Recognition of a TIGR02444 family protein by a nanobody

Target, a TIGR02444 family protein from Pseudomonadota: MKHVLAYIGRHRHSMAMSQDSLPENDTFRQFCLTLYEAEGVEEACLDLQDRFDLDVTLILMCCWVGQHGVRLSPESLAQAEQSIKPWRETAIDPIRALRRRLKEAVGPIDPERAASVRDLIKQAELAAEFVQMDHLLLLLEHLPGRDARMAERAGIVRGNLLRYTAIKGVETDRLPRTALEALVAQTVRPLYQDEEIDDGIDTETIDTGPKDSKS

Starting nanobody (VHH): QVQLVESGGGSAQPGGSLRLSCAVSGSIYFVLGMGWFRQAPGKQRELVARINGLDGEINYADSVKGRFTISRDNGWNTVYLQSNSLKPEDSAVYYCNVKLLSLSNREAYDYWGQGTQVTVSS

Modelled complex:
């Protein structure tokens, strides 16, 4: 079987340019963190996950490789999902379900004692997510670089995301277009944003209130 | 899984120095921040120093600025607090903290060490 992803060409992306430290060996990690924290992205990822059962790390992989000009085939996306699905179903999903059930009172059990147990379950869930990430990094090791003009990158990212929704059975009339466009826009913004470009879009008119709305 | 182990605490004279270390065991990925907090008897736990995971920005409590220096290794496996010009007011239990992000839910997860005592003679 051909690898789903091939070698990543350049990891010296704009997001990986922290200078006085060694480059992180995993620019995908920094990309994921940075993109996830960008405006609207967390909400888009969780919307796709909760409504359509898309995997957030695969969503971010579609964005990452598309930013590098790589188009993912439906076969490659299906293979990537199949490679992580057994772990997600065996470990992540059951732990997550248990964590969710423990939000409610459990008979006469002391809620504070139950909350302490729930905290351990949350830690186990996160550890299991990291195991999945370890596997995805192996898949990215061999991502083939494809040169694509900068103007084409948004279309490539969008295409990767649309193909992922298609293999998950999302019907065209249910496509979450606002979520998809938020992911595309935030993914490609660093590619051509040198500094603040005042195109008449003024995002500064908000009061200085809520600037840390991520929970 | 993820465990934080502090070391380097102990006793010091006023004006002295201590170097605290925090070792992270386990695999970690999306570090929102890592740093040090402290709690003196009868007081609330307070921030001492923190490194932001997104941009590397460092924040110090006003009470330690210029005297304490936080640093980390390249992999977030260890964070250090070099504590100079110690004062009796610095006496506290010092806790290491890392805040990790889960990409699949809307929760950030705090992990804490057991704490290490710093005592500065009065």
């Amino acid at each position: 079987m051909k690898h789903v992803l091939a070698y990543i060409g350049r990891h010296r992306h704009s997001m990986a340019m922290s200078q006085d430290s060694l480059p992180e060996n995993d620019t995908f990690r920094q990309f994921c963190l940075t993109l996830y924290e960008a405006e609207g992205v967390e909400e888009a990822c969780l919307d796709l996950q909760d409504r359509f059962d898309l995997d957030v790390t695969l969503i971010l992989m579609c964005c990452w490789v598309g930013q590098h000009g790589v188009r993912l085939s439906p076969e490659s996306l299906a293979q990537a999902e199949q490679s992580i699905k057994p772990w997600r179903e065996t470990a992540i999903d059951p732990i997550r379900a248990l964590r969710r059930r423990l939000k409610e009172a459990v008979g006469p059990i002391d809620p504070e004692r139950a909350a302490s147990v729930r905290d351990l379950i949350k830690q186990a869930e996160l550890a299991a997510e990291f195991v999945q990430m370890d596997h995805l990094l192996l898949l990215l090791e061999h991502l083939p670089g494809r040169d694509a003009r900068m103007a084409e990158r948004a279309g490539i990212v969008r295409g990767n995301l649309l193909r992922y929704t298609a293999i998950k059975g999302v019907e065209t009339d249910r496509l979450p277009r606002t979520a998809l466009e938020a992911l595309v826009a935030q993914t490609v913004r660093p590619l051509y944003q040198d500094e603040e470009i005042d195109d008449g879009i003024d995002t500064e008119t908000i009061d200085t209130g809520p600037k840390d709305s991520k929970s | 899984q993820v465990q934080l182990v502090e070391s380097g605490g102990g006793s010091a004279q006023p004006g002295g120095s201590l170097r605290l270390s925090c070792a992270v065991s386990g695999s970690i990925y999306f570090v929102l921040g890592m740093g040090w907090f402290r709690q003196a008897p009868g007081k609330q736990r307070e921030l001492v120093a923190r490194i932001n995971g997104l941009d590397g920005e460092i924040n110090y409590a006003d009470s330690v600025k210029g005297r304490f220096t936080i640093s980390r290794d390249n992999g977030w496996n260890t964070v250090y607090l070099q504590s100079n010009s110690l004062k009796p007011e610095d006496s506290a239990v010092y806790y290491c903290n890392v805040k990790l992000l889960s990409l699949s839910n809307r929760e950030a997860y705090d992990y804490w060490g057991q704490g290490t005592q710093v005592t500065v003679s009065s």

The site was helical, with hydrophobic target residues such as Leu33, Tyr36, Leu126 and Phe130 lying among charged ones such as Glu37, Arg99, Lys122 and Glu129. The nanobody met it mainly through its CDR1 and CDR3 loops. Numbering is sequential along each chain and follows no antibody convention.

All structures and outcomes were computed, and none was tested experimentally. Each variant was made from, and compared with, the best design so far, called the parent sequence.

1. Ile28Val in CDR1 was paired with Arg106Tyr in CDR3. The isoleucine had grazed target Arg29 and Phe130, and the arginine had rested against target Glu42 and Leu46. Relative to the parent sequence, the variant was predicted to be far worse. No reliable binding geometry emerged. An aromatic ring may have fitted poorly at position 106, but the replacements were not tested separately.

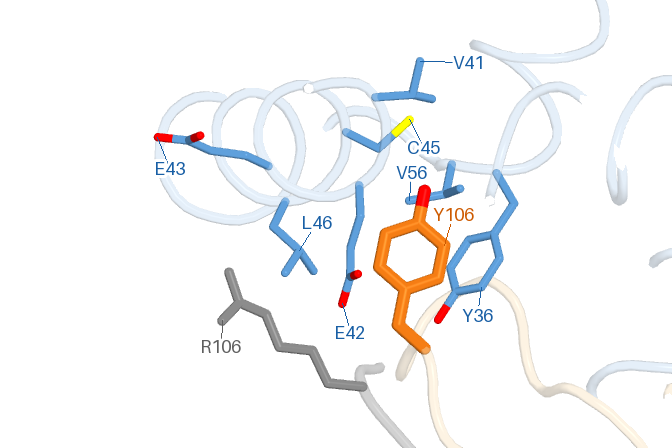
Arg106Tyr near target Glu42 and Leu46, with the old side chain in gray, the new one in orange and target residues in blue. Dashes in these pictures mark polar contacts in a single prediction; the description keeps to bonds found in a majority of the models.

2. Ser102His and Ser104Ala replaced CDR3 serines that both hydrogen-bonded to target Glu129. Ser104 had also bonded to target Arg96 and, through its backbone, Gln49. Under these replacements, the predicted interaction was strongly disfavoured. The complex could not be modelled with confidence, so loss of the hydroxyl bonds was only a possible cause.

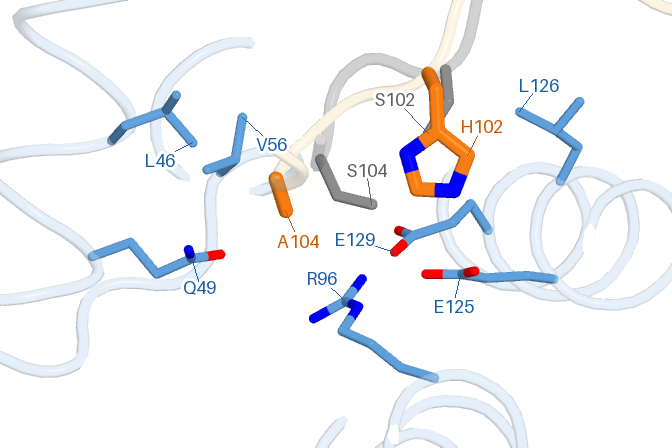
Ser102His and Ser104Ala near target Gln49, Arg96 and Glu129.

3. Leu101Phe and Tyr111Gln altered CDR3, where the leucine had touched target Tyr36 and the tyrosine had covered target Gln123 and Leu126. The variant was predicted to bind more weakly than the parent sequence. The binder shifted and Phe101 kept the leucine's partner, but Gln111 scarcely reached the target. Lost aromatic packing at position 111 may have contributed.

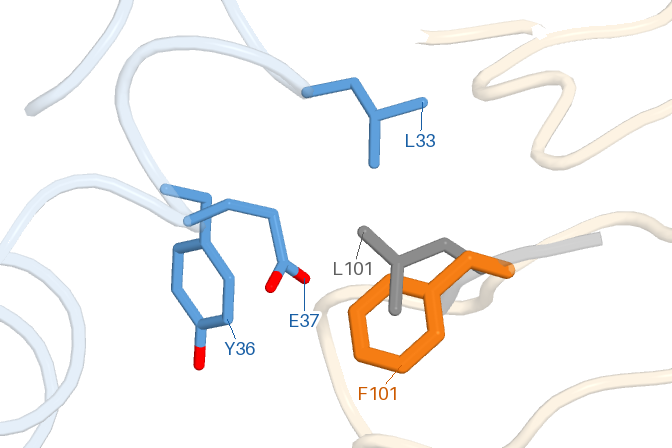
Leu101Phe near target Leu33, Tyr36 and Glu37.

4. Leu101Tyr changed only the leucine beside target Tyr36. The computed result was worse than for the parent sequence. Tyr101 kept that contact and added a hydrogen bond to target Glu42 as the binder moved. The new bond apparently did not offset the cost of accommodating a larger, rigid side chain.

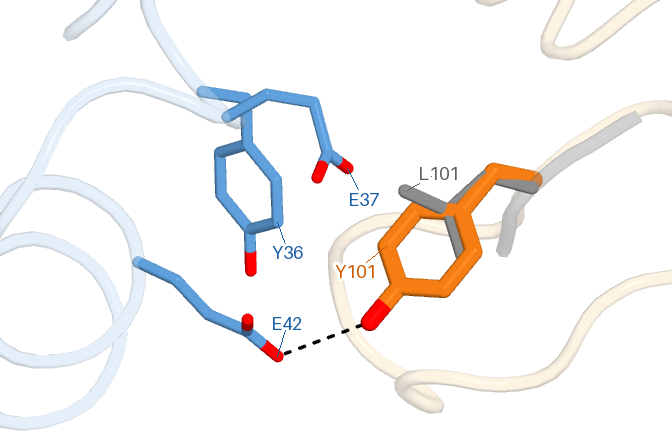
Leu101Tyr near target Tyr36, Glu37 and Glu42, with the old binder superimposed on the new pose.

5. Leu32Lys in CDR1 accompanied Ala108Thr in CDR3. The leucine had brushed target Leu33 and Glu37, while the alanine had no steady partner. Interaction was predicted to be favoured, and the variant became the parent sequence. Lys32 made only light contacts, including one with target Glu37, whose charge it complemented. The Thr108 backbone bonded to target Lys122, against which binder Glu107 now also packed. Either replacement could have supplied the gain.

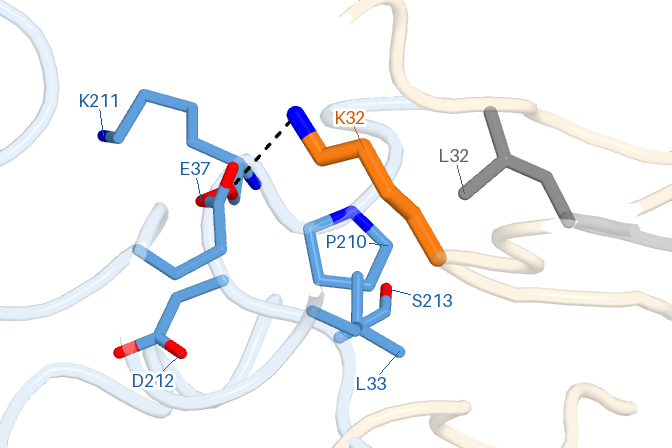
Leu32Lys near target Leu33, Glu37, Lys211 and Asp212.

6. Gly56Arg replaced a CDR2 residue without lasting contacts, and Tyr111Lys replaced the ring lying on target Gln123 and Leu126. Binding was predicted to weaken. In a shifted complex, Arg56 found no partner and Lys111 only grazed target Gln123. Loss of the ring was again a plausible, though not isolated, cause.

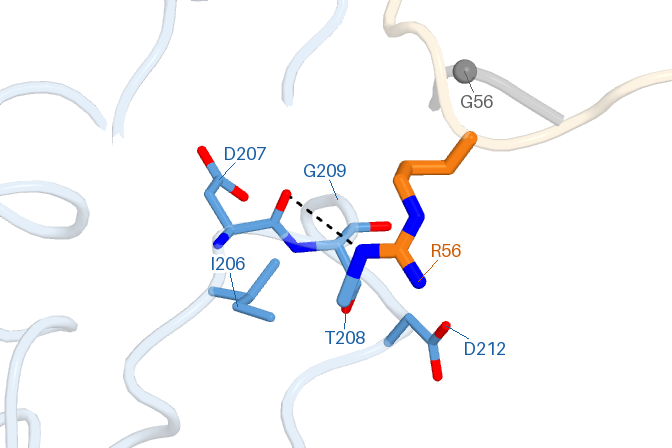
Gly56Arg with target Ile206, Asp207 and Asp212, the old binder superimposed on the new pose.

7. Asp55Gly in CDR2 was combined with Leu103Phe in CDR3. The aspartate had no stable contact, whereas the leucine had sat against target Tyr36, Val56 and Leu60. Variant and parent sequence were computed to be roughly equivalent, and the parent was kept. Phe103 reached target Cys32 and Met133, but the binder moved and its Leu100 left target Phe130. Gains and losses may have cancelled.

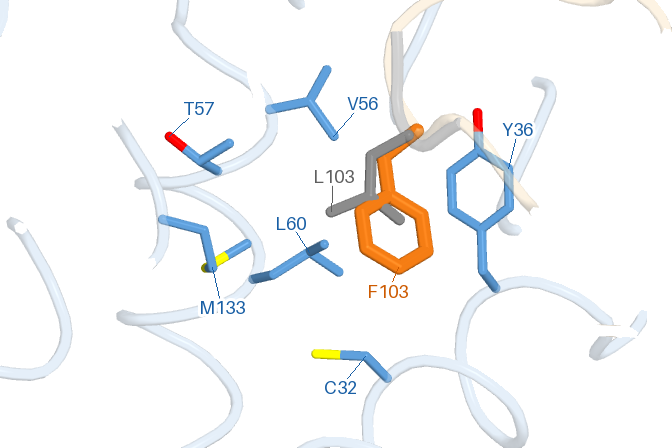
Leu103Phe near target Cys32, Tyr36, Leu60 and Met133.

8. Tyr29Gly removed a CDR1 side chain that had lain against target Arg29, Phe130, Met133, Asp134 and Leu137 and hydrogen-bonded to Asp134. The modelled interaction was favoured, and the replacement was carried forward. Gly29 hardly met the target, but the binder resettled with Gln1 on target Leu120 and Val2 on target Gln123, giving up some CDR3 contacts. Despite its extensive packing, the tyrosine may have held the binder in a less suitable orientation.

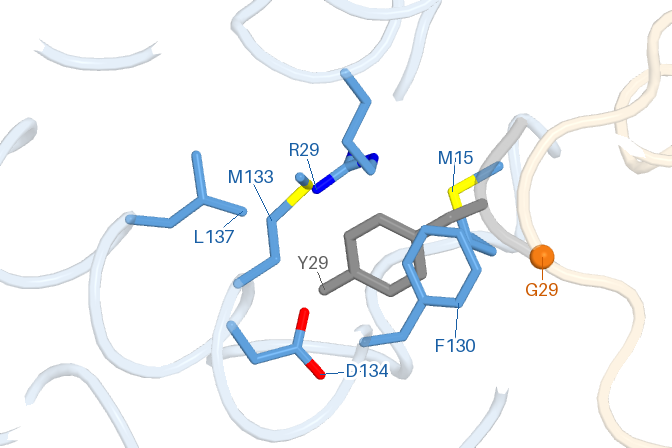
Tyr29Gly near target Arg29, Phe130, Met133, Asp134 and Leu137.

9. Leu103Met and Ser104Leu altered adjacent CDR3 residues. The leucine had touched target Tyr36, while the serine had lain on target Val56 with backbone bonds to target Tyr36 and Gln49. The variant was expected to bind less tightly than the parent sequence. Met103 made broader contacts, but Leu104 moved to target Ile92, Arg96 and Glu129. A bulky residue at position 104 may have dislodged the loop from its polar anchorage.

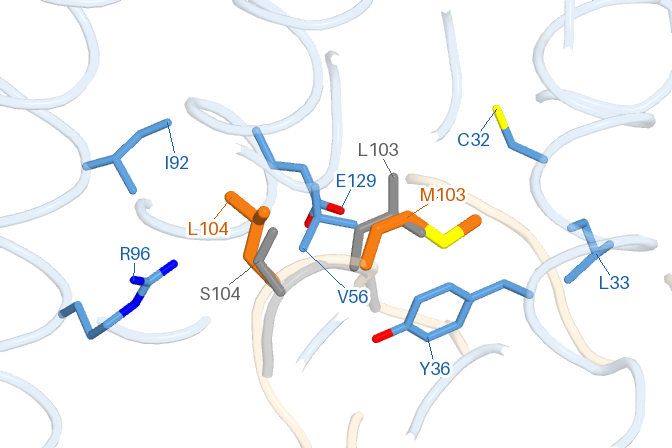
Leu103Met and Ser104Leu near target Tyr36, Ile92, Arg96 and Glu129.

10. Ser27Met changed a CDR1 residue that had skimmed target Ala127, and Ser104Asn changed the serine beside target Tyr36, Gln49 and Val56. The prediction was far worse than for the parent sequence. Met27 had no steady contact, and Asn104 kept the backbone bond to target Gln49 but not Tyr36. Binder Asn105 and Glu107 lost their packing on target Arg99. Even a polar enlargement at position 104 may have disturbed the loop, although Met27 could have shared responsibility.

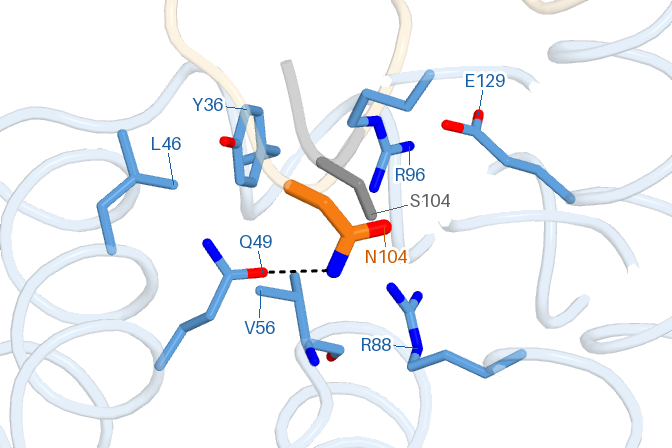
Ser104Asn near target Tyr36, Gln49, Val56 and Arg96.

11. Gly29Tyr restored the CDR1 tyrosine where glycine had grazed target Phe130, and Arg106Gly removed the side chain resting on target Leu46. Interaction was predicted to be essentially unaffected, and the parent sequence stood. Tyr29 regained its former contacts, the binder's N-terminal contacts were lost, and the Gly106 backbone bonded to target Tyr36. The arginine therefore seemed dispensable, at least in this arrangement.

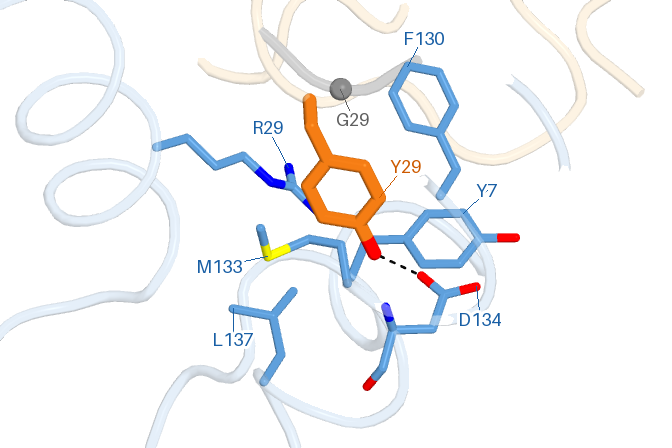
Gly29Tyr near target Arg29, Phe130 and Asp134, with the old binder superimposed on the new pose.

12. Gly53Leu added a CDR2 side chain where glycine had lightly touched target Gln30 and Leu33. The variant was predicted to bind about as well as the parent sequence, which was retained. Although the binder shifted, Leu53 made the same marginal contacts, suggesting that the added bulk found little to pack against.

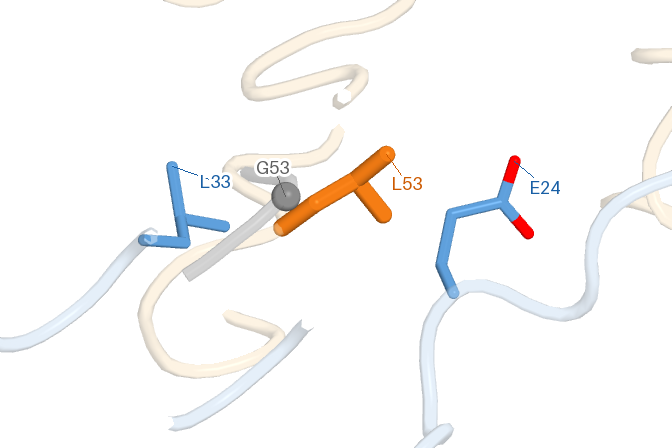
Gly53Leu near target Glu24 and Leu33.

13. Leu103Phe was paired with Tyr111Ser. The leucine had contacted target Tyr36, and the tyrosine had lain on target Gln123 and bonded to target Asp119. Against the parent sequence, the computed outcome was far worse. Phe103 packed widely, but Ser111 was left with a glancing contact, and binder Gln1, Val2 and Glu107 lost packing. Since Phe103 had been tolerated in variant 7, albeit in another background, removal of the tyrosine was the likelier cause.

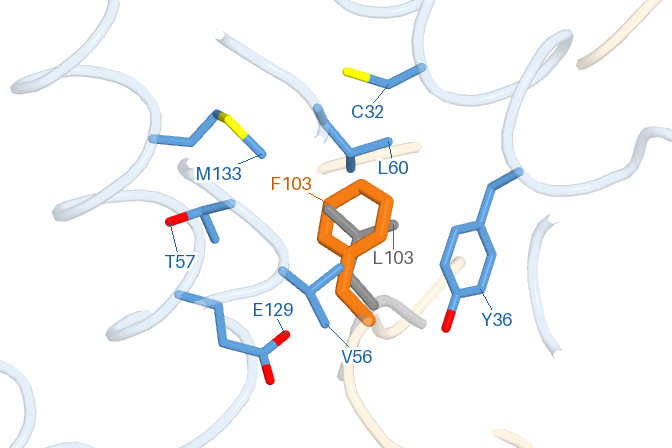
Leu103Phe near target Cys32, Tyr36, Val56, Leu60 and Met133.

14. Val31His in CDR1 and Ser102Pro in CDR3 replaced residues in slight contact with target Leu33 and Tyr36, respectively. With this pair, interaction was predicted to be heavily disfavoured. There was no dependable model of the complex to explain why. Proline restricts the backbone and could have distorted CDR3, but an effect of the histidine was not excluded.

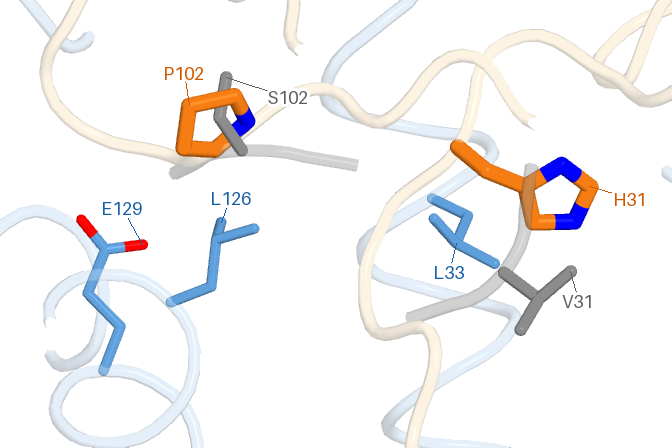
Val31His and Ser102Pro near target Leu33, Leu126 and Glu129.

15. Leu54Trp in CDR2 accompanied Leu103Ile in CDR3. Leu54 had rested on target Leu33 and Glu37 with a backbone bond to target Gln30, and Leu103 had touched target Tyr36. Tighter binding was predicted, and the variant became the parent sequence. Trp54 kept the old contacts and added a backbone bond to target Thr34, while Ile103 reached target Glu129 as well as Tyr36. As the binder shifted, its Ile28 settled on target Gln123 and its Ser104 lost the bond to target Tyr36. A closer overall fit was plausible, but neither replacement could be credited alone.

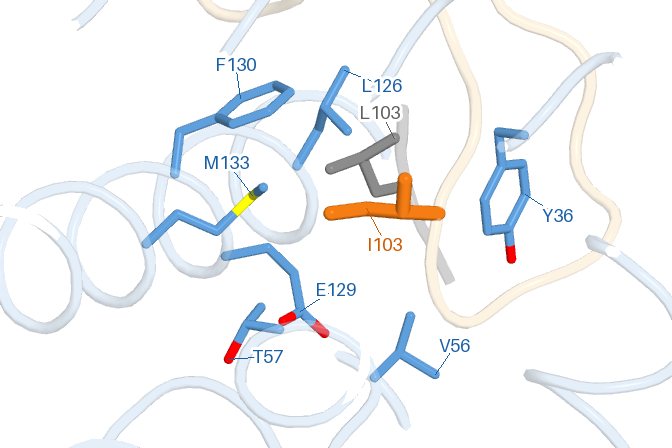
Leu103Ile near target Tyr36, Val56 and Glu129.

16. Ser102Gly and Arg106Tyr replaced the CDR3 serine that had brushed target Tyr36 and the arginine lying on target Leu46. The variant was predicted to be far worse than the parent sequence and could not be placed reliably on the target. The resemblance to variant 1 cast suspicion on Tyr106, but every variant altering Ser102 had behaved the same way.

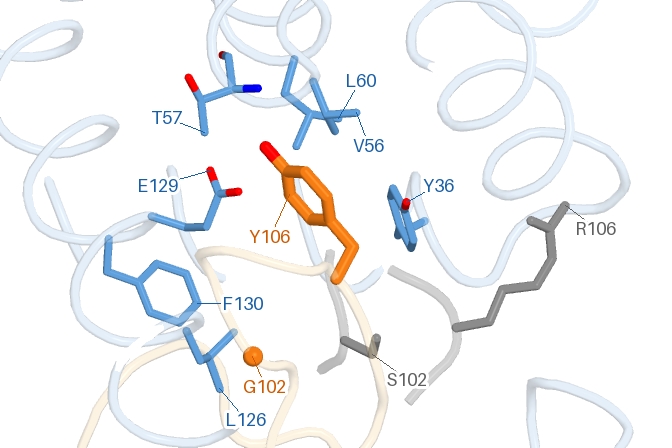
Ser102Gly and Arg106Tyr with target Tyr36, Leu126 and Glu129, the variant superimposed on the earlier design's pose.

17. Asn105Asp placed a negative charge in CDR3, where asparagine had lain against target Arg99 and hydrogen-bonded to target Glu125. The computed interaction was disfavoured. Asp105 formed salt bridges with target Arg99 and Arg100 but sat close to target Glu125, and the binder shifted. Repulsion between the carboxylates probably outweighed the new attractions.

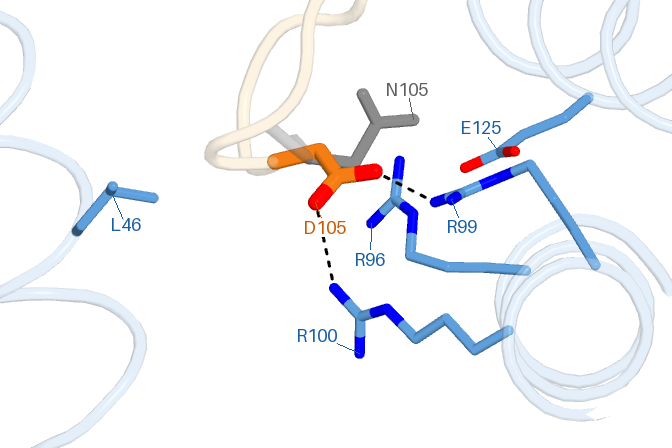
Asn105Asp near target Arg99, Arg100 and Glu125.

The best design was variant 15, which carried Tyr29Gly, Leu32Lys, Leu54Trp, Leu103Ile and Ala108Thr. It was predicted to be far better than the starting nanobody, and its interface was modelled with confidence.

Final sequence: QVQLVESGGGSAQPGGSLRLSCAVSGSIGFVKGMGWFRQAPGKQRELVARINGWDGEINYADSVKGRFTISRDNGWNTVYLQSNSLKPEDSAVYYCNVKLLSISNRETYDYWGQGTQVTVSS

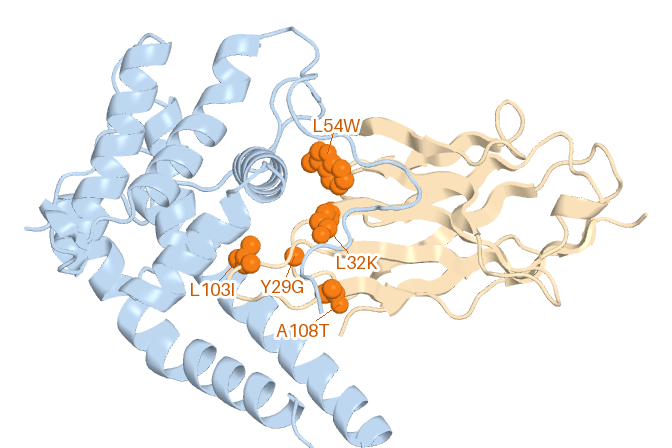
The whole final complex, with the target in pale blue, the binder in pale orange and side chains that differ from the start as orange spheres.

The predictions favoured a binder that covered the target's hydrophobic surface, with Phe30 against target Leu33, Phe130 and Met133, Ile28 and Leu100 on target Leu126, and aliphatic residues at positions 101 and 103 beside target Tyr36. Glycine was preferred to tyrosine at binder position 29 when compared alone. Binder Trp54 with Ile103, and Lys32 with Thr108, were favoured as pairs.

Among polar contacts, the favoured design matched binder Lys32 to target Glu37, and binder Glu107 to target Arg99, Arg118 and Lys122. It kept a small serine at position 104 beside target Gln49 and Glu129, a neutral amide at 105 beside target Glu125, and tyrosine at 111 on target Asp119 and Gln123. Single replacements in the binder argued against tyrosine at 101 and aspartate at 105. Paired replacements argued, less conclusively, against tyrosine at 106 and against giving up Ser102, Ser104 or Tyr111.